Researcher: The target is a DUF2384 domain-containing protein from Hyphomicrobiales.

Target sequence: MKTLLNRLSIATGIGDNAPDEPGARVGYRLARMSKAARQRAEALRRIAIEDLGSSERADRWLSERVPFLGHRRPIDMMHTRKGTAAVEHTLFNMRHGIYS

Starting minibinder: MYERALRRLERLKDKAEEAKKAKEGREERLIEIRRGFAAVHASWIINDGPPERILAALHRGFDELMAAKNPEEAAEVLVRTYEELKRLVKEEQ

Here is the predicted structure of the unmutated complex.
Amino acid sequence: MKTLLNRLSIATGIGDNAPDEPGARVGYRLARMSKAARQRAEALRRIAIEDLGSSERADRWLSERVPFLGHRRPIDMMHTRKGTAAVEHTLFNMRHGIYS
Amino acid sequence: MYERALRRLERLKDKAEEAKKAKEGREERLIEIRRGFAAVHASWIINDGPPERILAALHRGFDELMAAKNPEEAAEVLVRTYEELKRLVKEEQ
């Protein structure tokens, strides 16, 4: 079953089936993370929600190419400790820039 | 539409213009300006996804800002970016 679903994904010609809609993309990525990575990513998403004012706004930011991250989308790199740390650093920069 | 985001970018541009005049703390000021652009970028993208032309201009401006080596270069980048975005926003109206 899982192998067939994986082959179907590959057969659609997309190496990455992440949705374009921000909330859906965030959910898609979180669901495919290890438990430890997801816990870190969800904690960081909660911080983004607080800083940006809503889950919708946070998910837009998490799903958009962010130049400070080399134009990578934050949610696409939060499955690793290094990626999560880079995203956290960017949020820190944003927080201090917001108050400027 | 985008009025707050434009005001944030204008303030950052003005901060870079002041940083050109600084005799001390020039590297710290450059870092602060880059940090400020991260917030400006966020303010543009969280509200309703900007048109591709605006997003492209933001990303180009940020890439140039990260490549800037001193406050003079940063100010030149931000002046150009601000004027370009102001024009693009007017065209969207």

Modeller: Every structure and binding outcome here is computed rather than measured.

Researcher: The first candidate changes the binder by R35V, A42V, L55F and D63E. On the target, R35 hydrogen-bonds to N93 and D63 to H71, while A42 rests on M94 and L55 on E64.

Modeller: The set is predicted to be strongly deleterious, with no reliable placement on the target. Valine cannot make arginine's hydrogen bond, but any of the changes could be responsible. The start remains the reference.

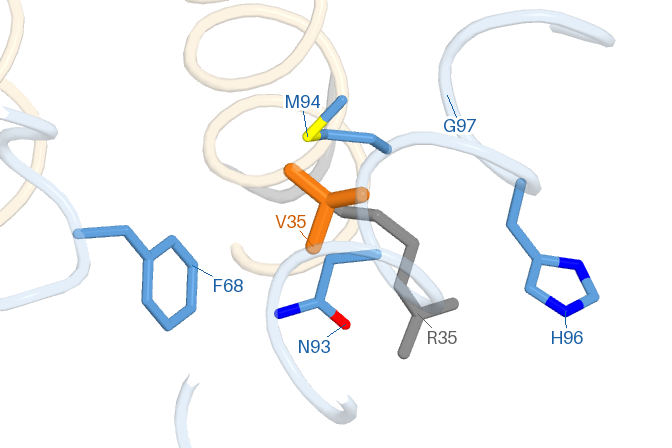
R35V on the reference pose near target N93 and M94, with the old side chain gray, the new orange and target residues blue. The close-ups each come from a single predicted structure, whose polar contacts are dashed; only those that persist from model to model count as bonds in the text.

Researcher: What about R35N, A39S, I46Q and D63S? Besides the bonds from R35 and D63, this involves A39 against target G97 and I98, and I46 against target R57.

Modeller: It ranks far worse, and its position is uncertain. Making two nonpolar contacts polar may cost packing.

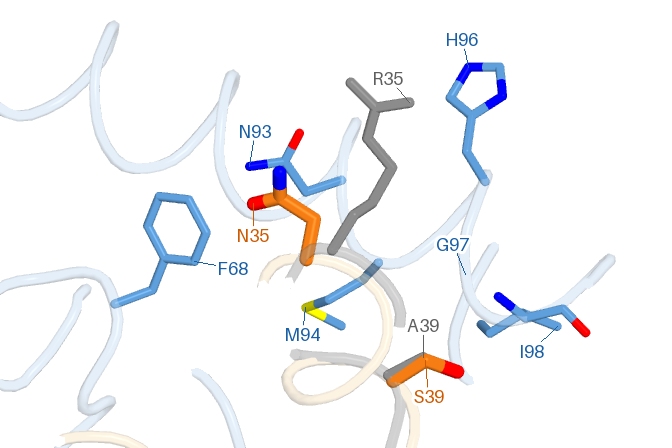
R35N and A39S on the reference pose near target N93, G97 and I98.

Researcher: Next come G49L and H59Y. G49, in a loop, grazes target R60; H59, in helix 3, lies against target R65, P67 and H71.

Modeller: Computed binding goes up, making this the reference. L49 reaches target E64, which binder L55 stops packing against. Y59 keeps histidine's partners and hydrogen-bonds to target E64 and the R65 backbone. A longer ring with a hydroxyl plausibly suits this polar loop, though leucine may share the credit.

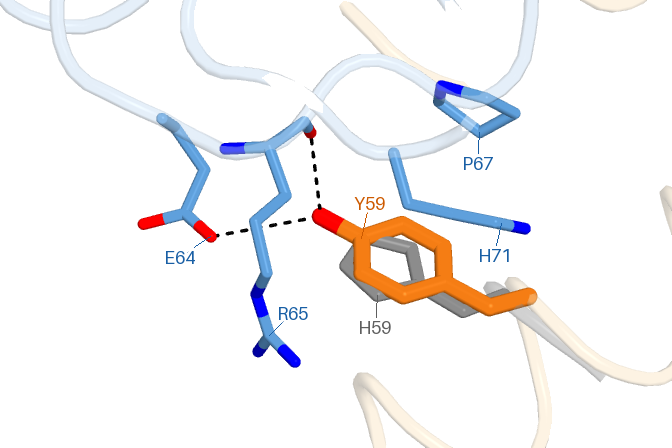
H59Y with target E64, R65, P67 and H71.

Researcher: And E32D, F37W and W44F in helix 2? None of the old residues contacts the target steadily.

Modeller: They are predicted to be beneficial and are carried forward. D32 hydrogen-bonds to target H96, W37 brushes target P67 and F68, and F44 makes no steady contact. The new bond may help, but Y59 loses both of its own and A39 leaves target I98, so contacts explain the gain only partly.

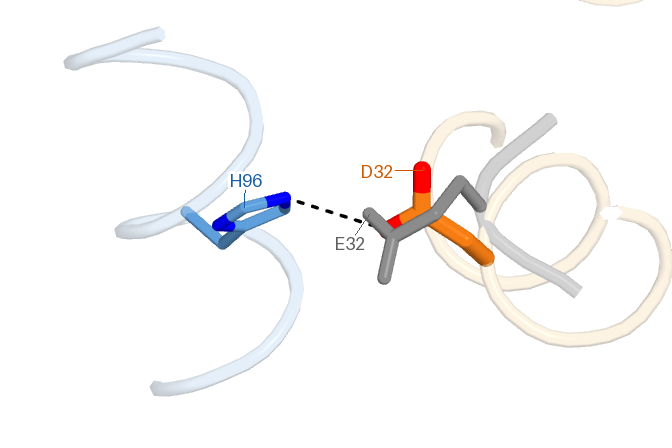
E32D with target H96.

Researcher: How do I45V and D63E fare? I45 sits on target W61 and E64, and D63 now only skims target H71.

Modeller: They are expected to hurt badly, and no dependable complex emerges. Valine is a carbon shorter, which might weaken packing on the tryptophan in this setting.

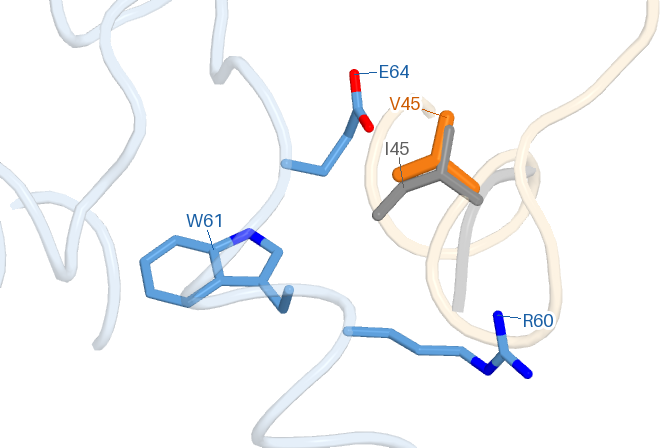
I45V on the reference pose near target R60, W61 and E64.

Researcher: Suppose I45V and D63E come with D14E, at a helix 1 position without steady target contact.

Modeller: Again the candidate ranks far worse and lacks a trustworthy placement. Lengthening that acid does not rescue the pair.

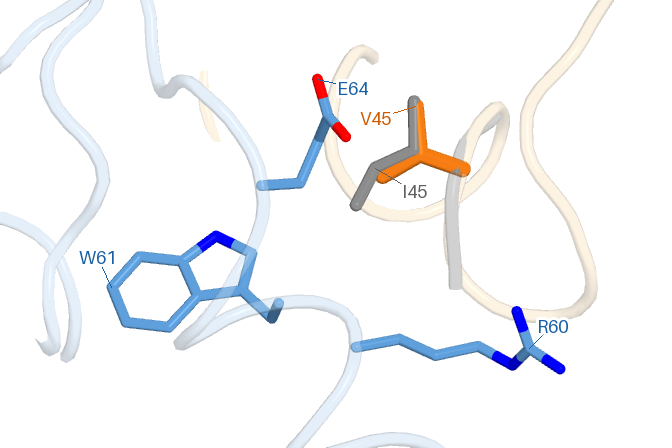
I45V on the reference pose beside target W61 and E64.

Researcher: Then R34L and A39R? R34 lightly touches target F68, and A39 lies on target G97.

Modeller: Computed binding drops sharply, with the arrangement unresolved. Glycine lets a neighboring helix come close, so arginine may not fit where alanine does, although R34L could also contribute.

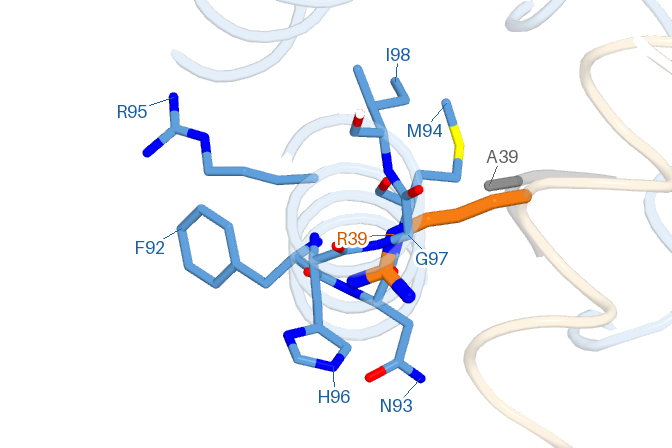
A39R on the reference pose near target M94, G97 and I98.

Researcher: Consider R8K, R34Q, A42V and F62E. On the target, R8 bonds to the G97 backbone and contacts I98, R34 grazes F68, A42 meets M94, and F62 covers P67 and F68.

Modeller: This is predicted to be highly deleterious, leaving the docking in doubt. Glutamate is a poor chemical match for those nonpolar rings, and valine may crowd the methionine.

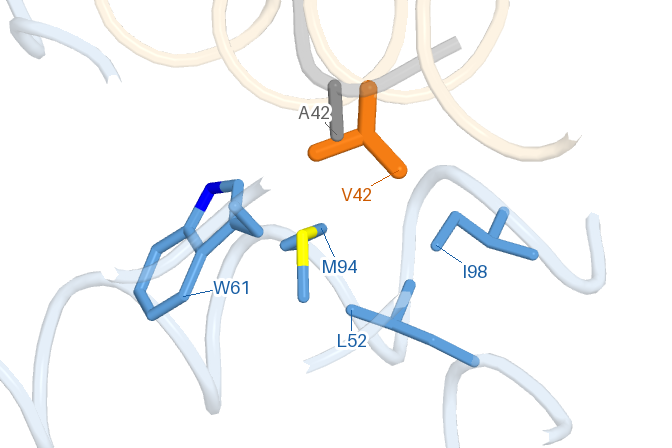
A42V with target L52, W61, M94 and I98.

Researcher: What of D32E, W37F, Y59H and D63N? On the target, D32 bonds to H96, W37 brushes P67 and F68, Y59 rests on P67 and H71, and D63 skims H71.

Modeller: It ranks far worse. E32 still bonds to H96 and N63 still skims H71, but F37 has no steady partner and H59 keeps only H71. Binder A39 regains target I98 as R8 loses it, and binder M66 leaves target F68. Thinner coverage of the P67 and F68 patch may explain the decline.

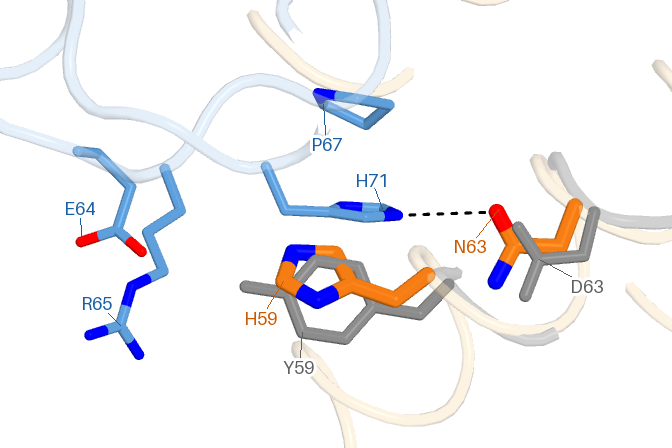
Y59H and D63N with target E64, R65, P67 and H71.

Researcher: How about L49D and M66R? L49 leans on target E64, and M66 on target F68.

Modeller: They are expected to hurt greatly, and the binder finds no convincing position. Aspartate could repel E64, while arginine brings charge to a hydrophobic contact.

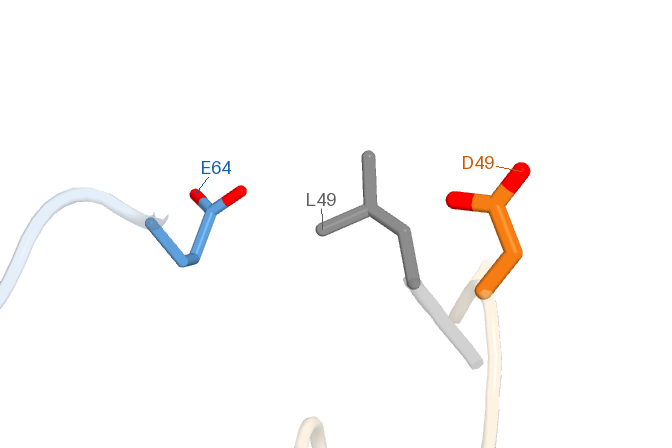
L49D on the reference pose near target E64.

Researcher: Take A38R, I46V, F62M and M66S. On the target, A38 nestles against F68, N93 and M94, I46 against L52 and R57, F62 against P67 and F68, and M66 against F68.

Modeller: Computed binding falls steeply, without a credible complex. Three of F68's partners change at once: arginine probably overfills a tight space, while methionine and serine may give less cover than the residues they replace.

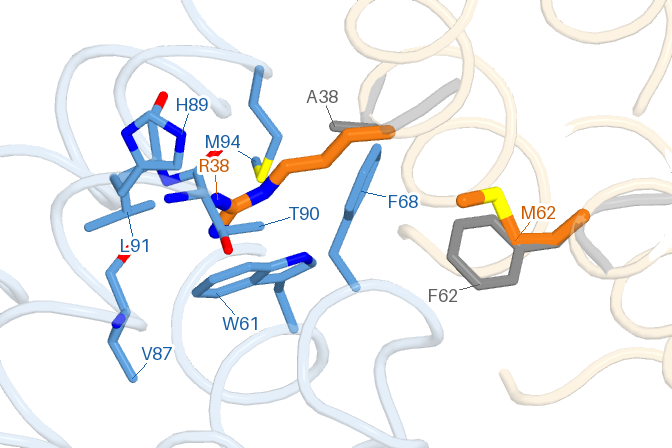
A38R and F62M on the reference pose near target W61, F68 and M94.

Researcher: What happens with R4K, I45V, L49G and D63E? R4 has no steady partner. I45 contacts target W61 and E64, L49 contacts E64, and D63 skims target H71.

Modeller: The candidate ranks better and becomes the reference. K4 and G49 make no steady contact, V45 keeps only E64, and the longer E63 hydrogen-bonds to H71. Binder I46 gains a backbone hydrogen bond to target R60. Lost are the bonds from R8 to target G97 and N47 to target R57, and Y59's packing on target P67.

I45V and D63E ranked far worse without the other two changes, so context matters. Perhaps restoring glycine lets the loop settle differently, but K4's part is not separated.

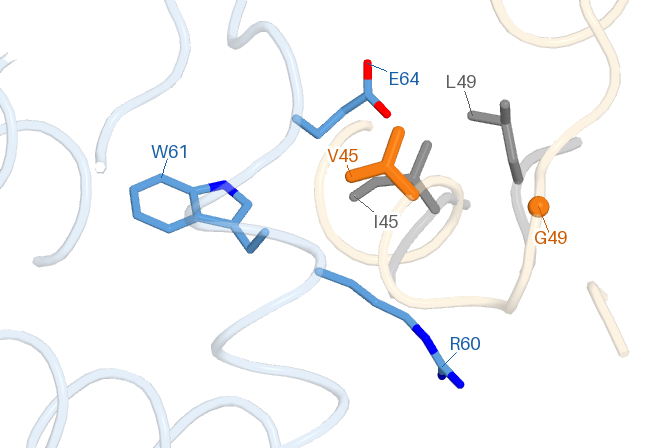
I45V and L49G with target R60, W61 and E64.

Researcher: And V45I with Y59E? V45 touches target E64; Y59 now lies against target M1 and H71.

Modeller: The pair is predicted to be deleterious and is not kept. I45 regains target W61, but E59 holds only H71, and binder E63 loses its bond to that histidine. Removing the aromatic ring may outweigh the recovered packing.

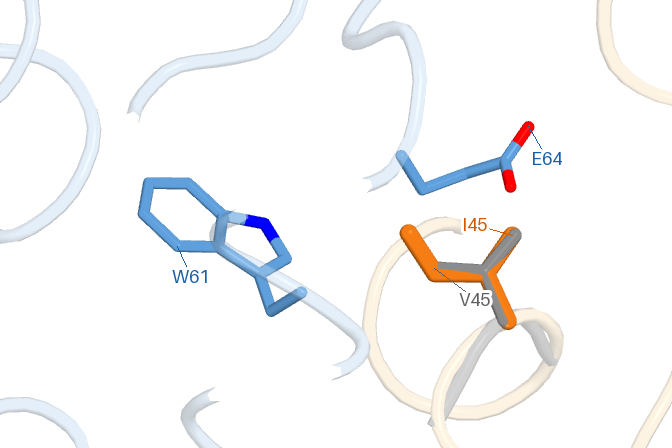
V45I with target W61 and E64.

Researcher: Next are R35E, A39L, E52M and F62Y. On the target, R35 grazes F68 and N93, A39 sits on G97, E52 grazes M1, and F62 covers P67 and F68.

Modeller: This ranks far worse, with no clear binding geometry. Leucine may be too bulky against G97, and tyrosine's hydroxyl may lack a partner.

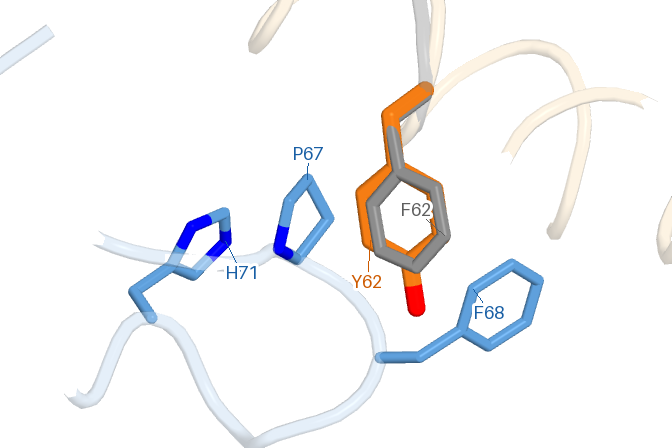
F62Y on the reference pose near target P67, F68 and H71.

Researcher: What about H41G and F62L? H41 bonds to the target's R65 backbone and rests on its V66 and P67; F62 lies on its P67 and F68.

Modeller: Computed binding goes down a long way, and the placement is unreliable. Both rings against P67 disappear, along with histidine's hydrogen bond, and glycine may also loosen helix 2.

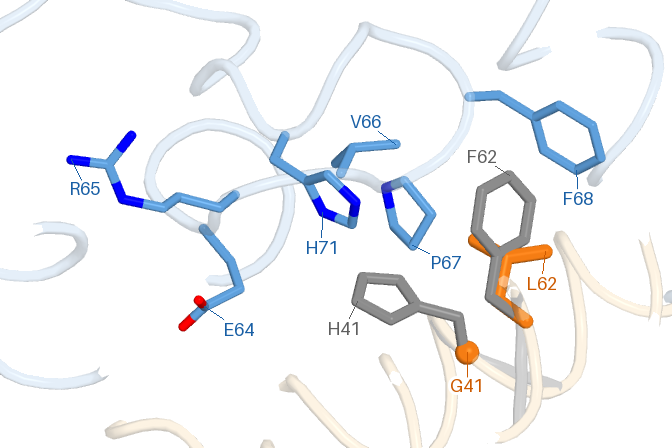
F62L and H41G on the reference pose near target R65, V66, P67 and F68.

Researcher: Then A38L, L55F and E63G? On the target, A38 fits against F68, N93 and M94, L55 brushes M1 and E64, and E63 bonds to H71.

Modeller: They are expected to hurt severely, and no firm docking results. Leucine, like arginine, may be too large at 38, and glycine cannot reach H71.

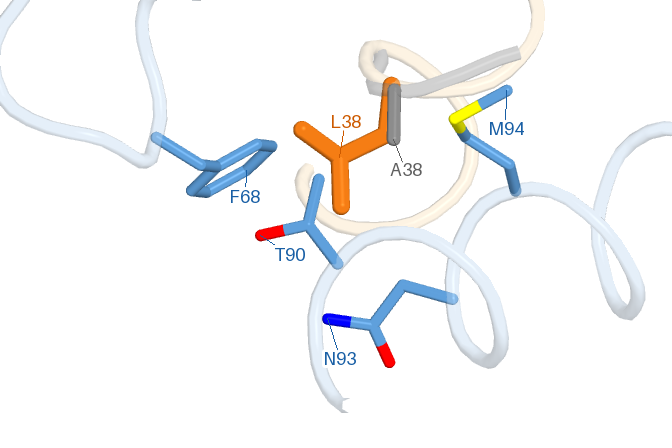
A38L on the reference pose near target F68, T90, N93 and M94.

Researcher: How do D32N, A38L, A39L and I46R compare? D32 now lacks a steady partner. On the target, A38 meets F68, N93 and M94, A39 meets G97, and I46 contacts L52 and R57 with a backbone bond to R60.

Modeller: They rank far worse, with an uncertain complex. Two leucines could push helix 2 away, and R46 would face the target's own arginines.

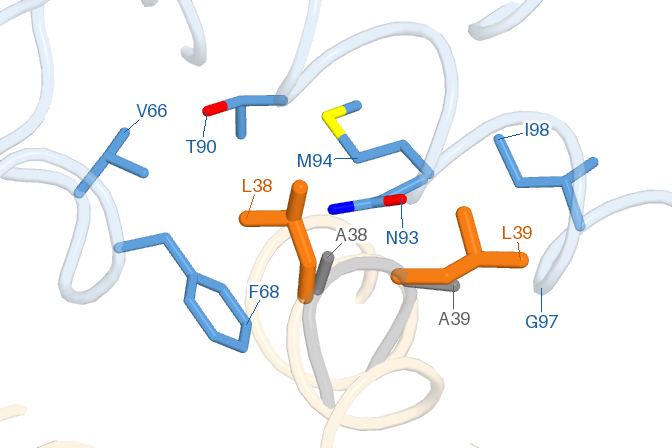
A38L and A39L on the reference pose near target F68, M94 and G97.

Researcher: And R7K, R34K, I46K and N47D? R7 has no steady contact. On the target, R34 grazes F68, I46 holds L52, R57 and R60, and N47 grazes R60.

Modeller: The set is predicted to be strongly deleterious, again without a dependable placement. Lysine at 46 may both give up hydrophobic packing and repel the nearby arginines.

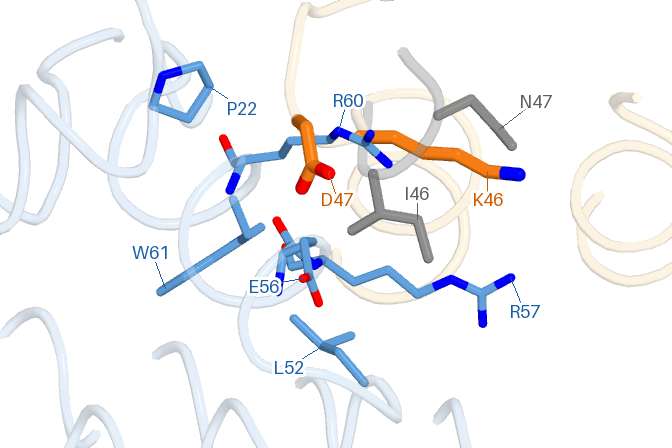
I46K and N47D on the reference pose near target L52, R57 and R60.

Researcher: Which design comes out best overall?

Modeller: The reference from the twelfth candidate, carrying R4K, E32D, F37W, W44F, I45V, H59Y and D63E. It ranks far better than the start, and its interface is predicted with confidence.

Final sequence: MYEKALRRLERLKDKAEEAKKAKEGREERLIDIRRGWAAVHASFVINDGPPERILAALYRGFEELMAAKNPEEAAEVLVRTYEELKRLVKEEQ

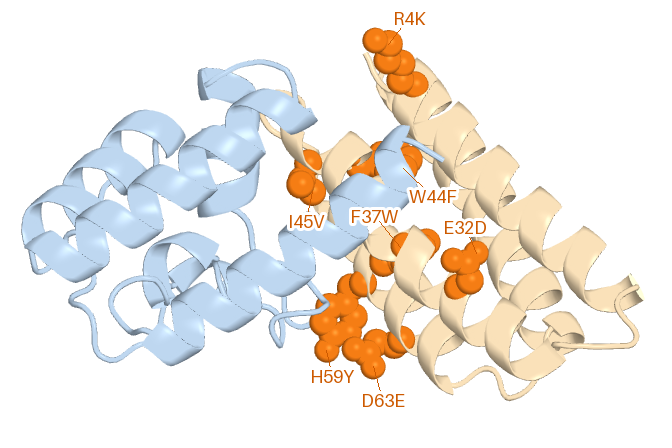
The whole final complex, target pale blue and binder pale orange, with side chains that differ from the start as orange spheres.

Researcher: What does this target want from a binder?

Modeller: The predictions favor small residues where helix 2 comes close: binder A38, A39 and A42 against target F68, N93, M94 and G97. They favor rings on the target's loop, with H41 on V66 and P67 and bonded to the R65 backbone, and F62 on P67 and F68, supported by M66. Binder I46 supplies nonpolar packing on target L52 and R57, and R8 rests on target I98. Beside target H71, they favor aromatic Y59 and a hydrogen-bonding E63, although E63 and V45, which meets target E64, rank better only alongside K4 and G49.

They disfavor enlarging those alanines, putting polar or positive side chains at 46, and replacing the rings at 41, 59 or 62. Since changes always come in groups, these are patterns across candidates, and no single position's effect is isolated.